Edits to an antibody Fv against a BON domain-containing protein

The target was a BON domain-containing protein from Kocuria: MTVITRTARPTATPVRDDVLRSLSARGIAVSSADVLSEGREWSVVVSGRPAALTETEVRIAVWNTVLNHTAVHGLPEPVDGVRIRLDG

The starting Fv, numbered sequentially along each chain, was: VH: EVQLVESGGGLVQPGGSLRLSCATSGFTFSNYWMSWVRQAPGKGLVWIGEVNPDGSKTNYTPSLKDQFTISRDNAKNTLYLQMNSLRAEDTAVYYCTRDPIPTSPSSSDNTEYWGQGTLVTVSS VL: DIQMTQSPSSLSASVGDRVTITCRASQDVLRFLNWYQQKPGKAPKLLIYYAKKLQSGVPSRFSGSGSGTDFTFTISSLQPEDIATYYCQQDLSYPYTFGQGTKLEIK

Predicted starting complex, target first:
Amino acid sequence: MTVITRTARPTATPVRDDVLRSLSARGIAVSSADVLSEGREWSVVVSGRPAALTETEVRIAVWNTVLNHTAVHGLPEPVDGVRIRLDG
Amino acid sequence: EVQLVESGGGLVQPGGSLRLSCATSGFTFSNYWMSWVRQAPGKGLVWIGEVNPDGSKTNYTPSLKDQFTISRDNAKNTLYLQMNSLRAEDTAVYYCTRDPIPTSPSSSDNTEYWGQGTLVTVSS
Amino acid sequence: DIQMTQSPSSLSASVGDRVTITCRASQDVLRFLNWYQQKPGKAPKLLIYYAKKLQSGVPSRFSGSGSGTDFTFTISSLQPEDIATYYCQQDLSYPYTFGQGTKLEIK
Repeated sequence: MTVITRTARPTATPVRDDVLRSLSARGIAVSSADVLSEGREWSVVVSGRPAALTETEVRIAVWNTVLNHTAVHGLPEPVDGVRIRLDG
Repeated sequence: EVQLVESGGGLVQPGGSLRLSCATSGFTFSNYWMSWVRQAPGKGLVWIGEVNPDGSKTNYTPSLKDQFTISRDNAKNTLYLQMNSLRAEDTAVYYCTRDPIPTSPSSSDNTEYWGQGTLVTVSS
Repeated sequence: DIQMTQSPSSLSASVGDRVTITCRASQDVLRFLNWYQQKPGKAPKLLIYYAKKLQSGVPSRFSGSGSGTDFTFTISSLQPEDIATYYCQQDLSYPYTFGQGTKLEIK
């Protein structure tokens, strides 16, 4: 007899909420975030940032936050893209 | 279907000014970042700058910032490039581009579009 | 500005050959690297974004790889319609700089 236990893959909504919460705690305001292709692609629009952070530093922070939370939730890395727009 | 059509190119004297237009259709223009890119004859691509969906923010290649101004008119679905103090090295084909990612939270149209380009020649 | 350096500047290859073009960034661009194709007399066309993701409608013979500073673009089996100049571009940091281009000729 063989028992196979598989961990259910979490939905993208909890990952998205954690990413937005984590960015907000760093002073990075997000006006929208789309999680596409079951987490393989992200589109994030930033509407505000601390004056001390450059545009590049914000992109890196968003990218790192997305990767960290997808890993914590057991989702695949977003191999199809993390697109980041700086509207603010 | 998505179309981007540049116009306003032509021959201009050094020190002159020129305004390029990019007429758009087939998509919701006000949802997209738009950009300008140029290419001197026989040379590579140079990113000029971009403007966000509502026109409130622009970003430029720093060496071009004082010379070029990007704007948009969402009521007319048109992107503009104002070029001032033109020099011979500004001779190029000028392309407008639509960024592939819309600002809308639940939409995904991931296609980058380019116009056919308009030639600007700066010559005495 | 982040400098993007392509190698080679030009190459000639036969139909069916595997073609490889490299792009080196002067500083870390993570995976924010795009590849464009420009056929003679035409506007550029995005083929690959985020280092390796094929744009919709792009044939599977095109591929990209790499991260950080070193990136590779590959055509697995060259076709006659692939005559073009190919450009890499980083889009991590303003200004979004292009490589100088690689002109590909067939035979």

Every structure and outcome described here was predicted by a model, and none was measured experimentally.

The first mutant combined P to D at VH position 105 with R to P at VL position 31. The proline, in CDR-H3, had grazed target D34, and the arginine, in CDR-L1, had formed a salt bridge with target E77. This binder was predicted to be far weaker than the starting design, which remained the current lead. It could not be placed reliably on the target. Lost charge pairing or altered loop shape may have been responsible.

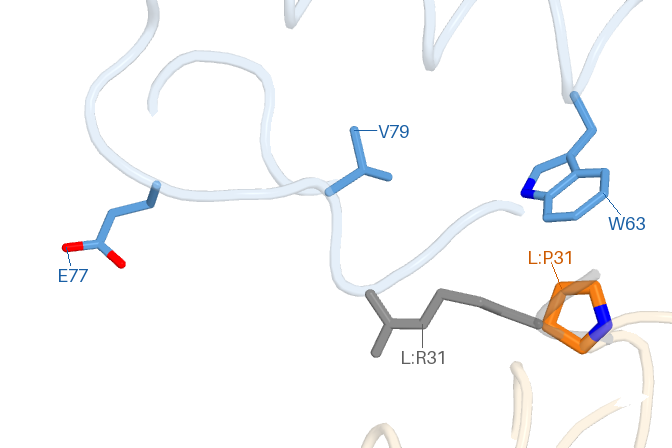
R to P at VL position 31 is shown with target W63, E77 and V79, with the old side chain gray, the new one orange and target residues blue. These views use one predicted model apiece and draw its polar contacts as dashes; the text counts only contacts that most of the models share.

Y to A at VL position 49 removed a framework ring that lay against target R83. Compared with the current lead, the mutant ranked higher for predicted binding, and the edit was kept. Alanine made no lasting contact, so the contacts did not explain the gain, though the ring may have crowded the arginine.

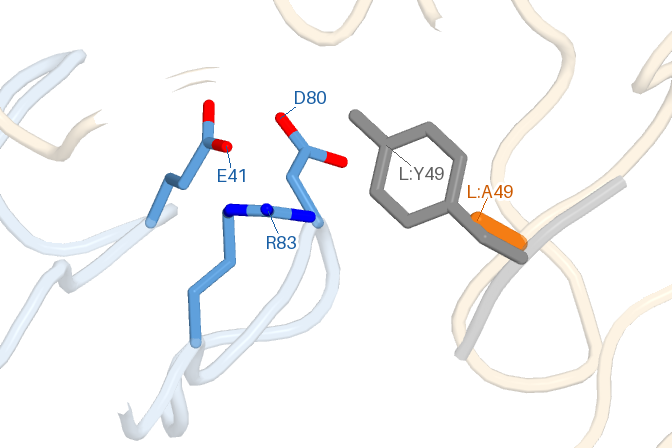
Y to A at VL position 49 is shown with target E41, D80 and R83.

N to E at VH position 59 changed a CDR-H2 residue that brushed target E55. The mutant was predicted to outperform the current lead and replaced it. The glutamate sat near the like charge of target E55, which offered no explanation. Elsewhere, VL L92 lost its packing against target R59, while VH T103 gained a possibly helpful hydrogen bond to target D87.

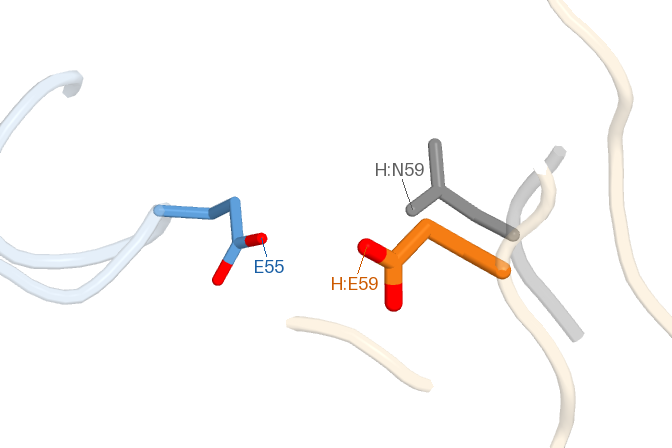
N to E at VH position 59 is shown with target E55.

The next mutant paired I to D at VH position 101 with A to Y at VL position 49. The CDR-H3 isoleucine had rested on target R83 and R85, while the alanine had no steady partner. Modelled binding was far weaker than the current lead's. Aspartate only grazed target R83, and the restored tyrosine hydrogen-bonded to it. These arginines may favor nonpolar packing here over an opposite charge, but the tyrosine had already proved unfavorable and could have shared the blame.

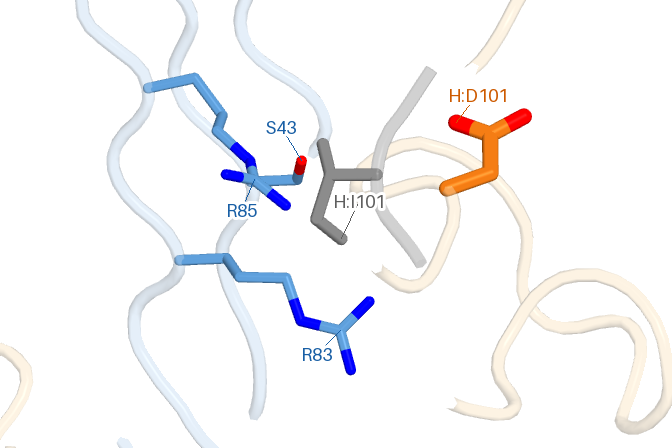
I to D at VH position 101 is shown with target S43, R83 and R85.

P to N at VH position 53 replaced a CDR-H2 proline in faint contact with target D87. The mutant ranked below the current lead for predicted binding. Asparagine made similarly faint contact, but other interactions shifted: VH K57 and I101 gained hydrogen bonds, and VH T103 lost its bond to target D87. Proline may have held the loop in a useful shape.

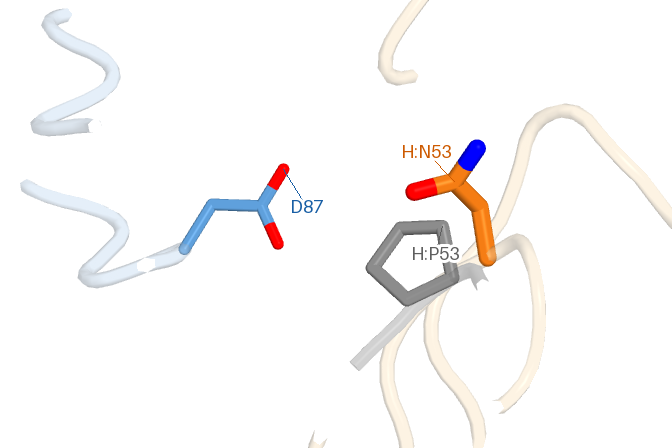
P to N at VH position 53 is shown with target D87.

N to K at VH position 52 altered the neighboring residue, which hydrogen-bonded to target D87. The current lead was predicted to remain by far the better binder. Lysine formed a salt bridge with that aspartate, yet hydrogen bonds from VH T103 to target D87 and from VL Y94 to target R59 disappeared. Accommodating the longer side chain probably cost more than the charge pair returned.

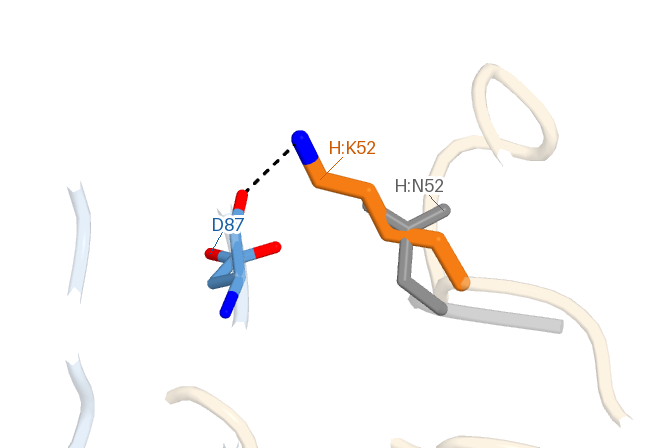
N to K at VH position 52 is shown with target D87.

Q to E at VL position 55 changed a CDR-L2 residue that just reached target R83. Predicted binding was comparable to the current lead's, and the edit was not kept. Glutamate made a salt bridge with the arginine, perhaps offset by the cost of stripping water from both charges.

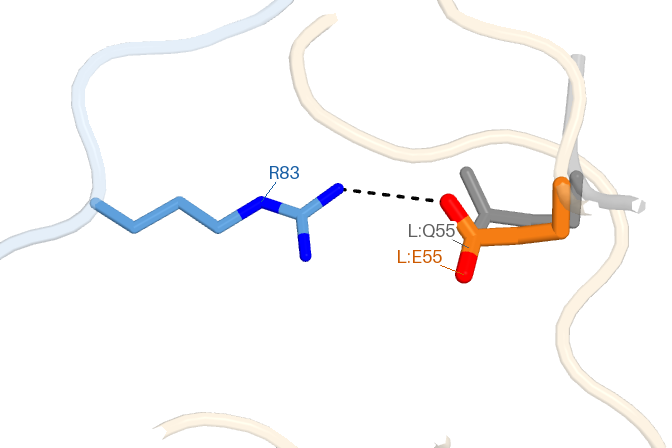
Q to E at VL position 55 is shown with target R83.

L to F at VL position 92 enlarged a CDR-L3 residue that touched target T56 and hydrogen-bonded through its backbone to target R59. Against the current lead, the mutant ranked far lower for computed binding. Phenylalanine kept both contacts and reached target I60, but VL S93 and Y94 lost packing against the same helix. The ring seemed to displace its neighbors.

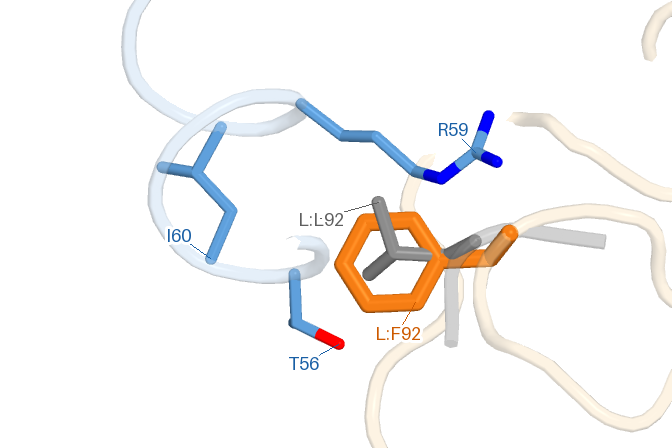
L to F at VL position 92 is shown with target T56, R59 and I60.

I to S at VH position 101 came with R to Y at VL position 31. The isoleucine had covered target R83 and R85, and the arginine had paired with target E77. The current lead was predicted to bind far better. No dependable arrangement of the complex emerged. Losing both nonpolar packing and a salt bridge was a plausible cause, though neither edit was isolated.

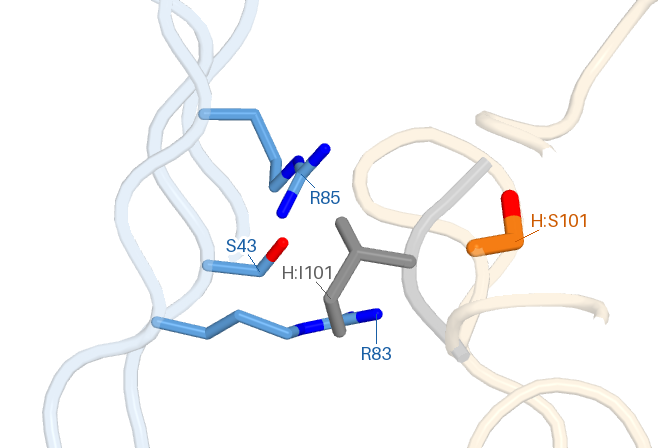
I to S at VH position 101 is shown with target S43, R83 and R85.

Another mutant joined I to V at VH position 101 with N to Y at VH position 110, both in CDR-H3. The isoleucine had lain against target R83 and R85, whereas the asparagine had no stable contact. This binder was predicted to be stronger and became the current lead. Valine preserved the packing, while tyrosine hydrogen-bonded to target D34 and leaned on target L36. VL Y50 also gained contact with target D80. Wider coverage of the target's strands probably helped, but neither edit could be credited alone.

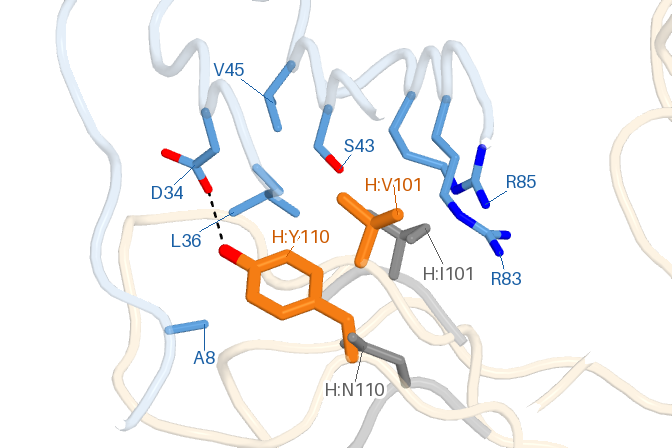
I to V at VH position 101 and N to Y at VH position 110 are shown with target residues including D34, L36, R83 and R85.

L to N at VL position 30 replaced a CDR-L1 leucine resting on target W63. The mutant ranked far below the current lead for predicted binding. Asparagine met target I60 instead, VL F32 lost target W63, and VL R31 lost its salt bridge. A nonpolar side chain against the tryptophan apparently helped seat the whole loop.

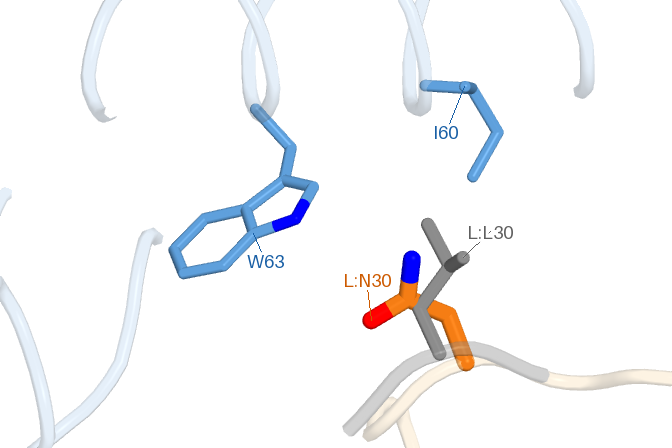
L to N at VL position 30 is shown with target I60 and W63.

Y to I at VL position 96 removed a CDR-L3 tyrosine that lay against target R59 and hydrogen-bonded to it. The mutant was predicted to roughly match the current lead, which stayed. Isoleucine made no persistent contact, suggesting that the tyrosine was dispensable, perhaps because VL L92 and Y94 also held that arginine.

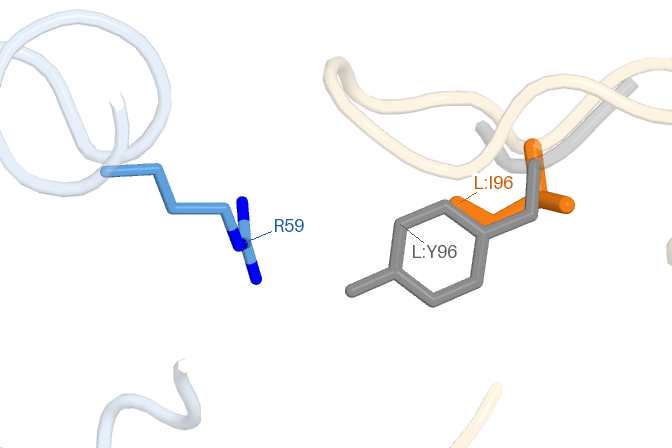
Y to I at VL position 96 is shown with target R59.

Y to L at VL position 50 changed a CDR-L2 residue that hydrogen-bonded to target W63 and spanned target V79 through V82. Modelled binding was far weaker than the current lead's. Leucine retained only target G81 and V82, and although some packing appeared elsewhere, VL R31 lost its salt bridge. The broad ring and its hydroxyl likely served to engage the helix and the nearby loop together.

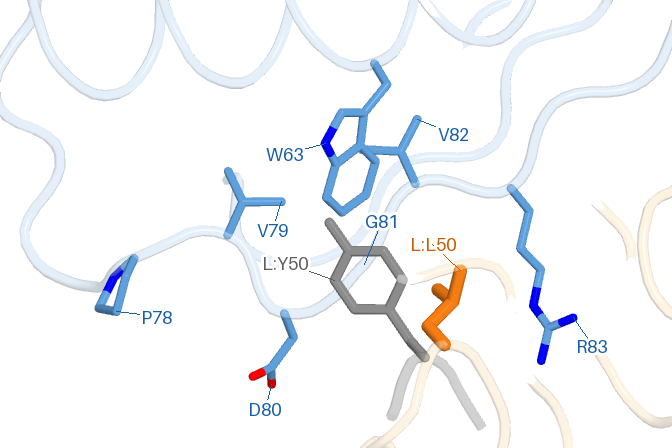
Y to L at VL position 50 is shown with target W63 and P78 through R83.

P to Y at VH position 102 replaced a CDR-H3 proline that skimmed target V45. The mutant ranked lower than the current lead for predicted binding. Tyrosine only brushed target S32 and V45, and VL Y50 lost contact with target D80. The edit may have sacrificed loop rigidity for little new packing.

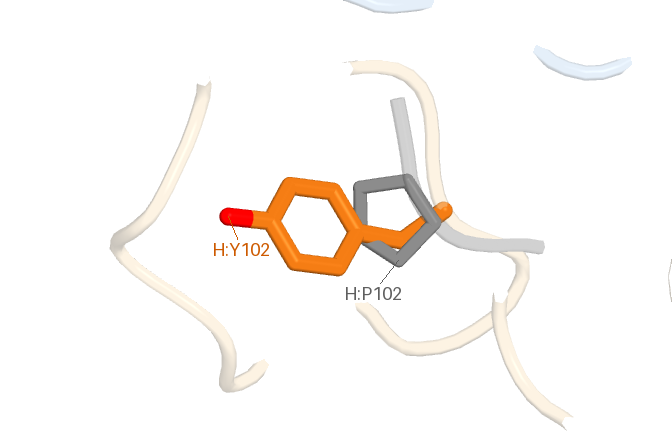
P to Y at VH position 102 is shown, with no target residue close enough to draw.

K to R at VH position 57 changed a CDR-H2 residue touching target G88. The mutant was expected to bind about as well as the current lead and was set aside. Arginine added packing against target L86 and a hydrogen bond to its backbone, but also approached the positive charge of target R49. These effects may have cancelled.

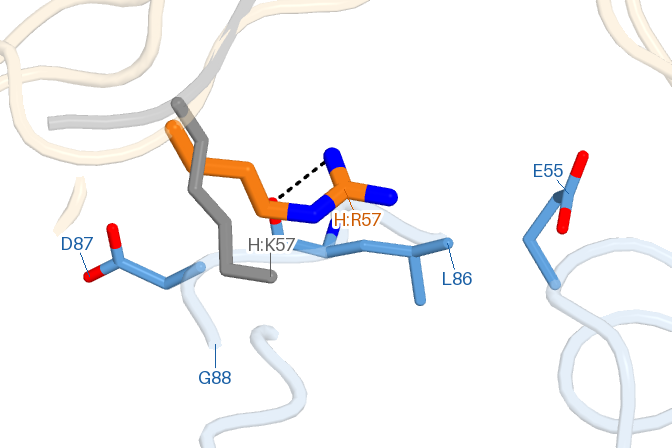
K to R at VH position 57 is shown with target E55, L86, D87 and G88.

S to Q at VH position 106 lengthened a CDR-H3 side chain with no regular target contact. Predicted binding was comparable to the current lead's, and the edit was dropped. Glutamine found no partner either, which probably explained the indifference.

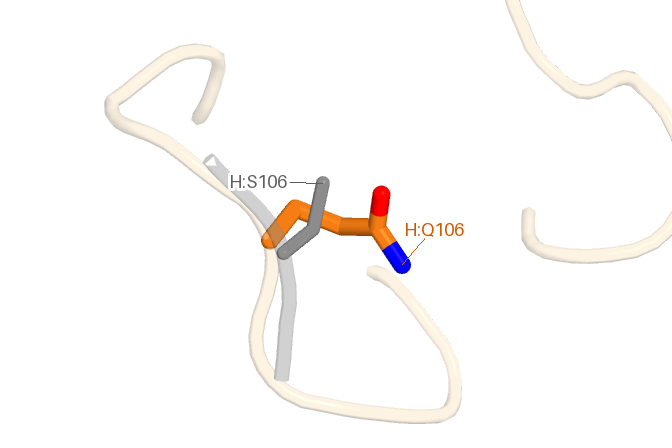
S to Q at VH position 106 is shown, with no target residue near enough to draw.

The best design overall carried Y to A at VL position 49, together with N to E at position 59, I to V at position 101 and N to Y at position 110 of VH. It ranked far above the start for predicted binding, with a confidently modelled interface. Its sequence was: VH: EVQLVESGGGLVQPGGSLRLSCATSGFTFSNYWMSWVRQAPGKGLVWIGEVNPDGSKTEYTPSLKDQFTISRDNAKNTLYLQMNSLRAEDTAVYYCTRDPVPTSPSSSDYTEYWGQGTLVTVSS VL: DIQMTQSPSSLSASVGDRVTITCRASQDVLRFLNWYQQKPGKAPKLLIAYAKKLQSGVPSRFSGSGSGTDFTFTISSLQPEDIATYYCQQDLSYPYTFGQGTKLEIK

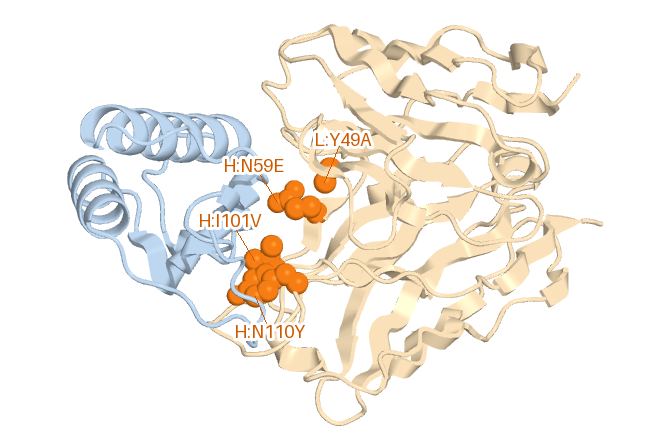
The final complex is shown with the target pale blue, the binder pale orange and side chains that differ from the start as orange spheres.

On VL, the predictions favored nonpolar L30 and aromatic F32 against target W63, with VL Y50 linking that tryptophan to target V79 through V82. Positive VL R31 and K53 met target E77 and D80, although neither was edited alone. VL L92, S93 and Y94 held the helix around target T56 and R59, where leucine suited better than phenylalanine. Alanine was preferred to tyrosine at VL position 49.

On VH, they favored designs with a branched nonpolar residue at position 101 against target R83 and R85, and tyrosine at position 110 beside target D34 and L36. VH W33 and D99 also engaged target R85, while compact, polar VH N52 and T103 bonded to target D87. Glutamate was preferred at VH position 59 for unclear reasons. The predictions discouraged the replacements tried for VH P53 and P102, lysine at VH position 52, and any thinning of the packing around target W63. An added salt bridge or hydrogen bond was not in itself enough to improve predicted binding.